# Mutating a nanobody against an Escherichia coli acetyltransferase

The target is an acetyltransferase from Escherichia coli: MCIKKKLKLIKRYGLYGGLRLLKDIFLTKFLFCSNVRIIRFPCYIRKDGSVSFGKGFTSGVGLRVDAFMDAVVSIGENVQINDYVHIAAINNVIIGRDTLIASKVFISDHNHGIFSKADIHSSPTIIPSSRPLESAPVYIGERVWIGENVTILPGACIG

The starting nanobody, numbered sequentially rather than by an antibody scheme: EVQLQESGGGLVQAGGSLRLSCAASGSISGYDRLGWYRQAPGKQREVVAVINNLGIAGYVDSVKGRFTISRDNAKNTVYLQMNSLKPEDTAVYYCNVRLPYYPDDREWGKGTLVTVSS

Modelled complex:
């Protein structure tokens, strides 16, 4: 890389921005084994279940993935997620390849529903607001573009 | 209330293939998640693959590209095609169904042993 190209990159990113990019590339390769392209830090992944990222996955800063119980979060190849996206799963969330997700999108496959089956004949022993979550799988198809600030609720199928 | 019976396990050499079947005693159309799990000796049971009522499947990283889950609602049967098997795939494999809206309401099969020799 010639000196003029180095100066252009420093101007575009700034010295701190360039160092941050290098840090994110290093941390991505060190922490993730799935051929992820880049995850911009900080990111917050909490899992009891499974979270998989397809080859070429890219995220902005502030990615939060919660995959509790035996949830499966499966993200396809070349998916791009922008800043501050939150995926909250207790069932499954599947995102098809080449999909683009803009900033501040919230994806949930569950809720603490006041619409839960509270009738006696179908209920387990759990009635009050501490009751188990209601869930339905979420699927976002291939090559989908999801705009900024969208909320995707349980059972959504976008495609 | 549905009963599940796995079959198709056995001993196979590394690089080989097996097809697991899980036959349900009744309709599986009311379940929005069907899945395969496995438990290796001394380890916790872990999810392997899931399939929803639209036939859309999800996989964990360790099996992606090698395993395929499918369902046949007419036969009330779930399948796991396992290709390019590795010794680390050795486990008891369980099928499972989950009721919609209540993730703790699950039905488990009895399991089928898969042993992959090197």
């Amino acid at each position: 890389m010639c000196i003029k190209k180095k100066l252009k990159l420093i101007k575009r990113y700034g010295l701190y921005g360039g160092l941050r990019l290098l840090k994110d590339i290093f941390l991505t390769k060190f922490l993730f084994c799935s051929n992820v392209r880049i995850i911009r830090f900080p990111c917050y992944i909490r899992k009891d279940g499974s979270v998989s990222f397809g080859k070429g996955f890219t995220s902005g800063v502030g990615l939060r993935v919660d995959a509790f119980m035996d949830a499966v979060v499966s993200i396809g190849e070349n998916v791009q997620i922008n800043d501050y996206v939150h995926i909250a799963a207790i069932n499954n969330v599947i995102i098809g390849r080449d999909t683009l997700i803009a900033s501040k999108v919230f994806i949930s496959d569950h809720n603490h529903g006041i619409f839960s089956k509270a009738d006696i004949h179908s209920s387990p022993t759990i009635i009050p607001s501490s009751r188990p979550l209601e869930s339905a799988p979420v699927y976002i198809g291939e090559r989908v573009w999801i705009g900024e600030n969208v909320t995707i609720l349980p059972g959504a199928c976008i495609g | 209330e549905v009963q599940l019976q796995e079959s198709g396990g056995g001993l196979v050499q590394a690089g080989g293939s097996l097809r697991l079947s899980c036959a349900a005693s009744g309709s599986i159309s009311g379940y929005d998640r069907l899945g395969w799990y496995r438990q290796a000796p001394g380890k916790q049971r872990e999810v392997v693959a899931v399939i929803n009522n639209l036939g859309i499947a999800g996989y964990v990283d360790s099996v992606k590209g090698r395993f395929t889950i499918s369902r046949d609602n007419a036969k009330n049967t779930v399948y796991l095609q396992m290709n390019s098997l590795k010794p680390e795939d050795t486990a008891v494999y369980y099928c499972n169904v989950r009721l919609p809206y209540y993730p703790d309401d699950r039905e488990w099969g009895k399991g089928t042993l898969v042993t992959v020799s090197s």

All structures and binding effects here are computed predictions, which only experiments could confirm.

## R106W

R106W, in the binder's CDR3, underperforms the starting design in silico, so the start remains the template, the best design so far. R106 forms a salt bridge with target D70, and the mutant cannot be placed reliably on the target. Tryptophan removes a charge and adds a bulky ring at once, so the trouble may lie in the ring rather than the missing bridge.

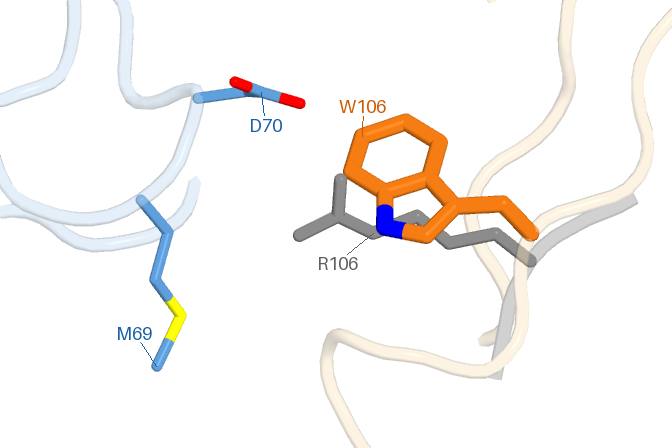
R106W near target M69 and D70, with the old side chain in gray, the new one in orange and target residues in blue. These views use one predicted model apiece and draw its polar contacts as dashes; the text follows the consensus of the predictions, so the two can differ.

## D32L+G58S

Predicted affinity is far lower for D32L+G58S. In the template, D32 of CDR1 rests against target P137, while G58 of CDR2 grazes target V72, S74 and I94. The mutant has no dependable binding geometry, and the effects of its two mutations cannot be separated.

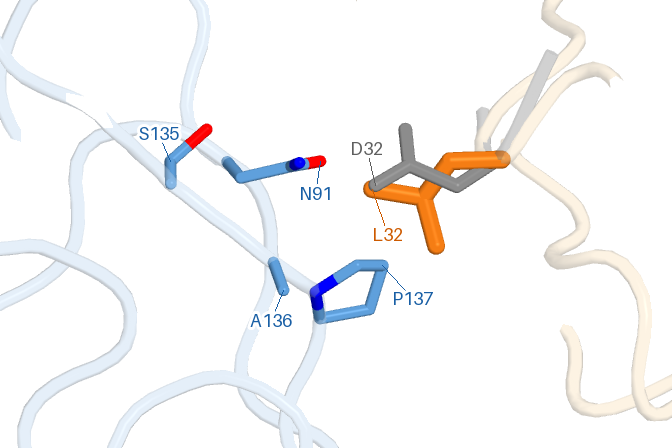
D32L laid onto the template's pose, beside target N91, S135, A136 and P137.

## R33F

The CDR1 mutant R33F underperforms by a wide margin in silico. R33 lies against target D70, forms a salt bridge with it, and hydrogen-bonds to the backbone of target D70 and N91. The mutant's placement is uncertain, but a phenyl ring offers neither charge nor hydrogen-bond donors, which probably makes it a poor partner for this polar patch.

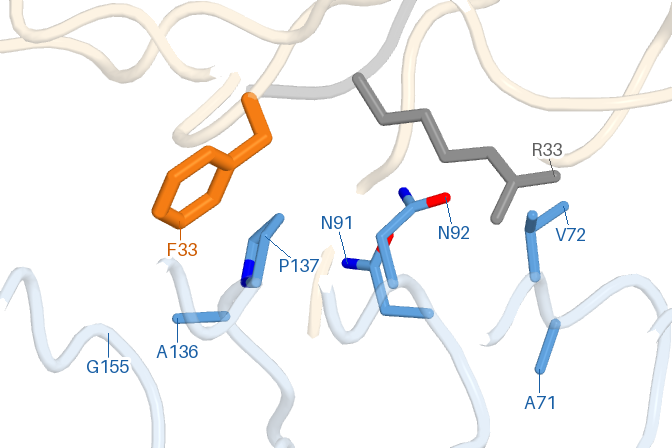
R33F among target residues including A71, V72, N91 and N92.

## D32L+N52Y

With D32L+N52Y, predicted affinity falls far below the template's. Binder D32 and N52, the latter in CDR2, both sit against target P137, and no trustworthy complex emerges once they are replaced. Larger side chains may crowd the proline. D32L is common to both of the pairs tried so far, which makes it a suspect without isolating it.

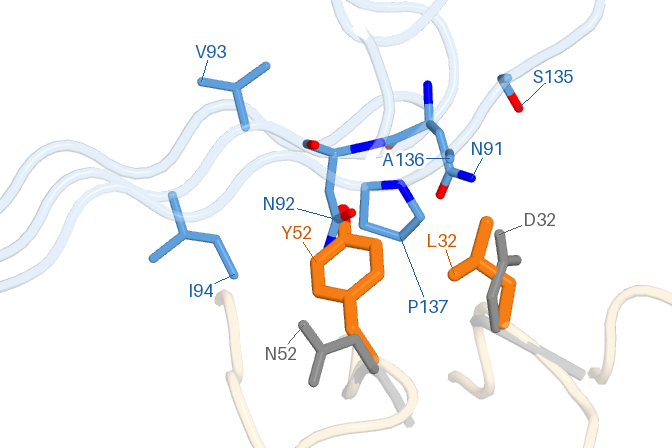
N52Y and D32L laid onto the template's pose, near target N91 to I94 and S135 to P137.

## R98A+R106S

R98A+R106S, both in CDR3, strongly underperforms in silico. Each arginine pairs with target D70 in the template, and R98 also hydrogen-bonds to the backbone of target I90 and leans on target N91. The mutant's contacts cannot be read with confidence. Short, neutral replacements plausibly leave D70 less well complemented, though neither mutation can be blamed individually.

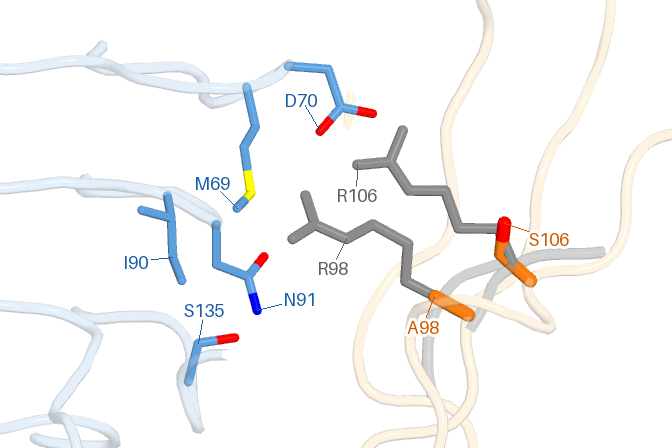
R98A and R106S laid onto the template's pose, with target residues including D70, I90 and N91.

## R33Q+L54M

Combining R33Q+L54M gives a much lower predicted affinity. Binder R33 engages target D70 and N91, and L54 in CDR2 touches target C157; where their replacements would sit is unclear. Glutamine can donate hydrogen bonds but is shorter than arginine and neutral. Together with R33F, this suggests that position 33 needs charge and reach, although L54M may contribute to the loss.

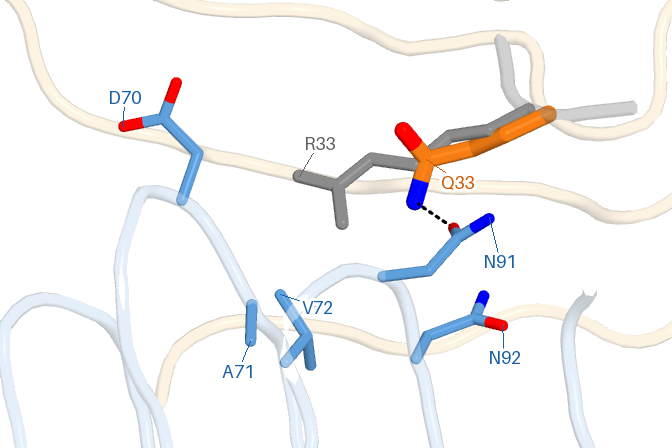
R33Q beside target D70, A71, V72, N91 and N92.

## Y102F+D104T

The CDR3 pair Y102F+D104T underperforms the template in silico. Y102 only brushes target K117, P132 and L133, and D104 has no persistent partner on the target. The mutant gives no reliable complex, and these sparse contacts do not explain the decline.

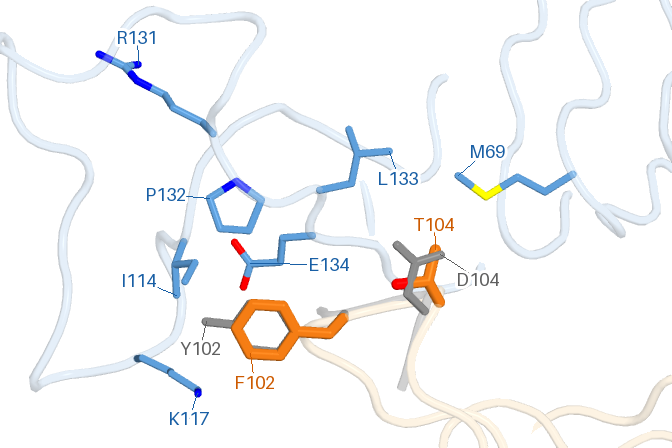
Y102F and D104T with nearby target residues, including K117, P132 and L133.

## Y102N

Predicted affinity is higher with Y102N, and this mutant becomes the template. Asparagine gives up the tyrosine's glancing contacts with target K117, P132 and L133 and makes no lasting ones itself. Elsewhere, binder R33 now packs against target N91. Removing a ring that contributes little may let the binder settle differently, an indirect effect that Y102F, which keeps the ring, would not offer.

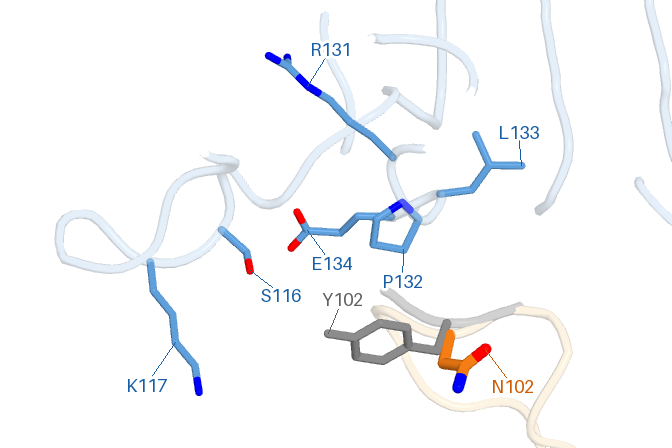
Y102N near target S116, K117 and R131 to E134.

## D32W

On the new template, D32W lowers predicted affinity sharply. D32 lies against target P137, and with tryptophan there the binder finds no convincing placement. This time position 32 is tested alone. The result agrees with both D32L mutants and suggests that the site suits a small polar side chain better than a larger hydrophobic one, though size and charge are not disentangled.

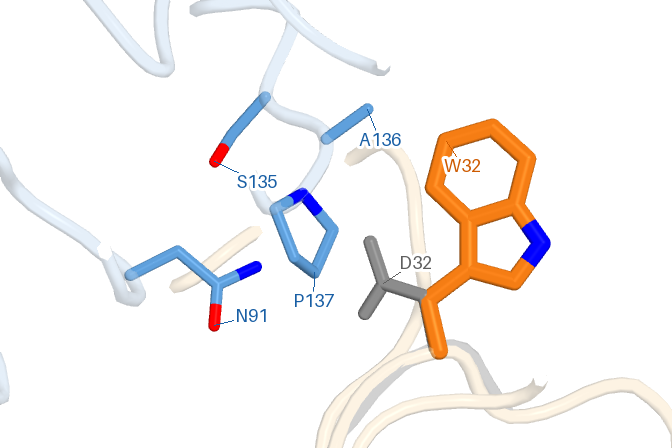
D32W beside target N91, S135, A136 and P137.

## V50I+R98S

V50I+R98S underperforms in silico. V50 in CDR2 fits against target V72 and N92, while binder R98 engages target D70, I90 and N91. The mutant's geometry is unresolved. Serine cannot reproduce the salt bridge, and isoleucine's extra carbon might strain a snug fit, so either mutation could be responsible.

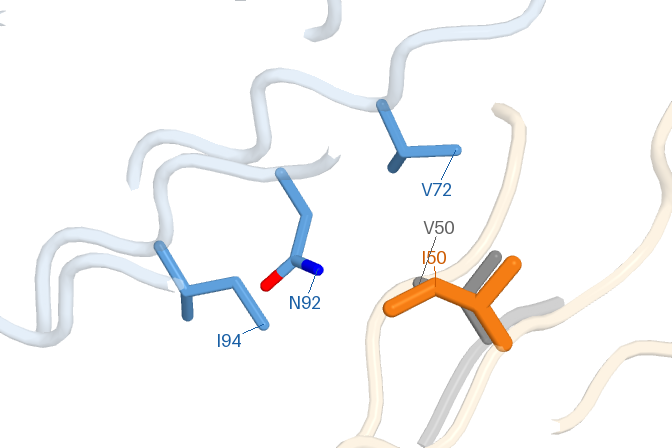
V50I with target V72, N92 and I94.

## V50A

For V50A alone, predicted affinity is far lower than the template's. Alanine lacks the branched methyl groups with which valine meets target V72 and N92, and no well-defined complex is predicted. Lost packing is the likely cause. Valine appears well sized for this spot, though the evidence against shrinking it is cleaner than the evidence against enlarging it.

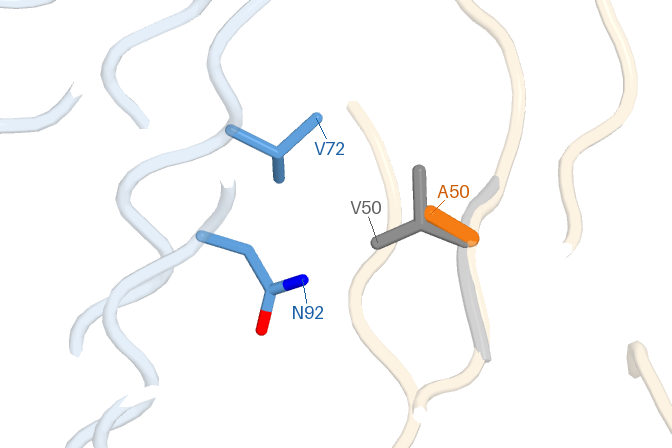
V50A laid onto the template's pose, next to target V72 and N92.

## G58A

G58A outperforms the template in silico and is carried forward with Y102N. Glycine only skims target V72, S74 and I94, whereas alanine packs against I94. Its methyl group probably fills a small hydrophobic gap. Serine, tried here earlier, is more polar, but it came with D32L and so allows no direct comparison.

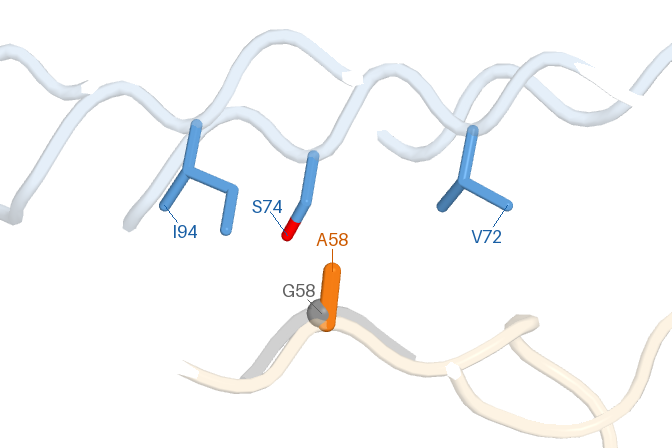
G58A facing target V72, S74 and I94.

## Y59D

The CDR2 mutation Y59D gives a higher predicted affinity and joins the template. Tyrosine and aspartate alike make only marginal contact with target S52. The neighbouring framework residue V60 regains packing against target S50, a contact also seen in the starting design. A small local shift may be responsible, since the aspartate gains no interaction of its own.

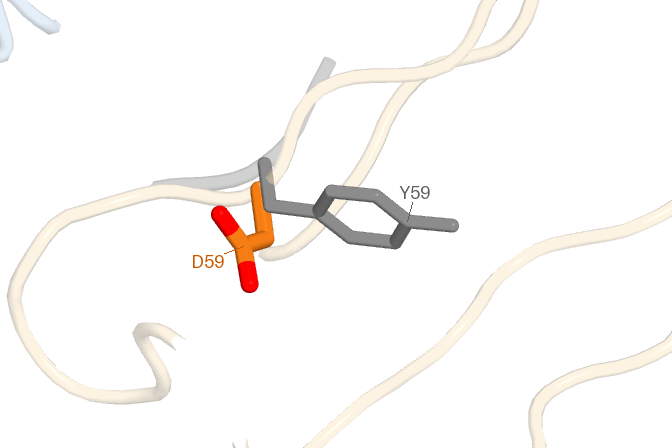
Y59D, with no target residue close enough to be drawn.

## N53G+D105G

In silico, N53G+D105G outperforms the template, and both mutations are kept. Neither position 53 in CDR2 nor 105 in CDR3 holds a stable contact with the target, before or after.

The differences appear elsewhere. Binder Y101 recovers a backbone-to-backbone hydrogen bond with target S135, packs against A136 and hydrogen-bonds to the backbone of P154, while leaving target E134. Binder R33 and R98 lose their packing against target D70 and N91, respectively. Glycine permits backbone angles that other residues resist, so the loops may be rearranging to seat Y101, but neither mutation can take the credit alone.

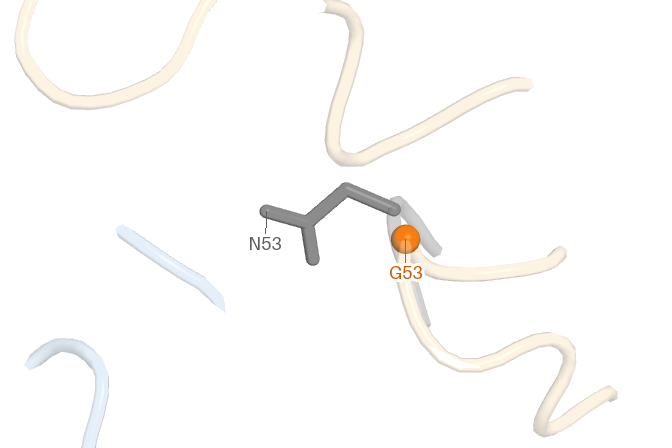
N53G, with no target residue near enough to appear.

## G30K+R106V

G30K+R106V has a higher predicted affinity than the template and replaces it. Position 30 in CDR1 makes no sustained target contact as glycine or lysine. V106 gives up the salt bridge to target D70 without gaining a partner, and binder D61 loses a hydrogen bond to target S52.

The contacts do not explain the gain. They do indicate that the R106 bridge is dispensable in this background, perhaps because R33 and R98 still pair with D70.

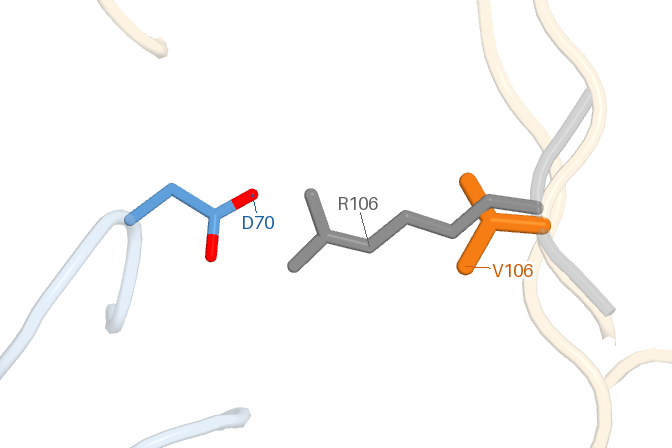
R106V beside target D70.

## The resulting design

The best design overall carries G30K+N53G+G58A+Y59D+Y102N+D105G+R106V, and its predicted affinity is far higher than that of the start. Its interface is modelled with confidence.

Its sequence is: EVQLQESGGGLVQAGGSLRLSCAASGSISKYDRLGWYRQAPGKQREVVAVINGLGIAADVDSVKGRFTISRDNAKNTVYLQMNSLKPEDTAVYYCNVRLPYNPDGVEWGKGTLVTVSS

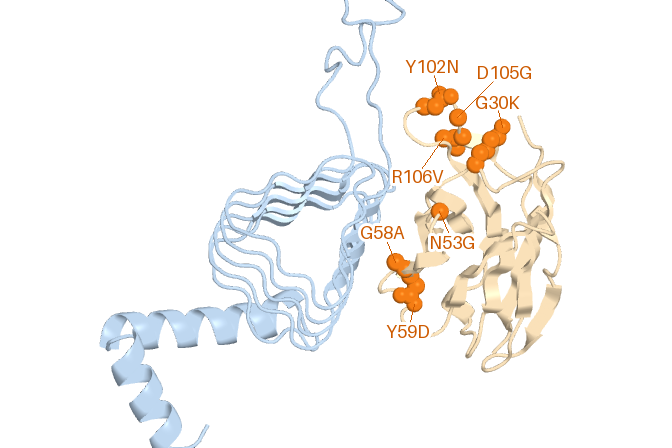
The whole final complex, with the target in pale blue, the binder in pale orange and side chains that differ from the start as orange spheres.

## What this target wants from a binder

The predictions favor positive charge and hydrogen-bond donors around target D70. Binder R33 and R98 form salt bridges with it while bonding to nearby target backbone, and framework Y37 adds a hydrogen bond. Every mutant that replaces either arginine underperforms in silico, although only R33 is tested alone.

Beside this polar centre, they favor closely fitted hydrophobic side chains: binder V47 and V50 on target V72, I56 and A58 on target I94, and L54 on target C157. Single mutations support valine at 50 and alanine at 58, while the rest are inferred from modelled contacts. Small polar D32 and N52 meet target P137, framework V60 and D61 meet target S50 and S52, and Y101 combines packing with hydrogen bonds around target S135, A136 and P154.

The changes to avoid, on these predictions, are large hydrophobic residues at 32, neutral replacements at 33 and probably 98, a smaller side chain at 50, and tryptophan at 106. The computed gains come mostly from positions with little or no direct contact, often through smaller side chains, while the residues that carry the interface are kept.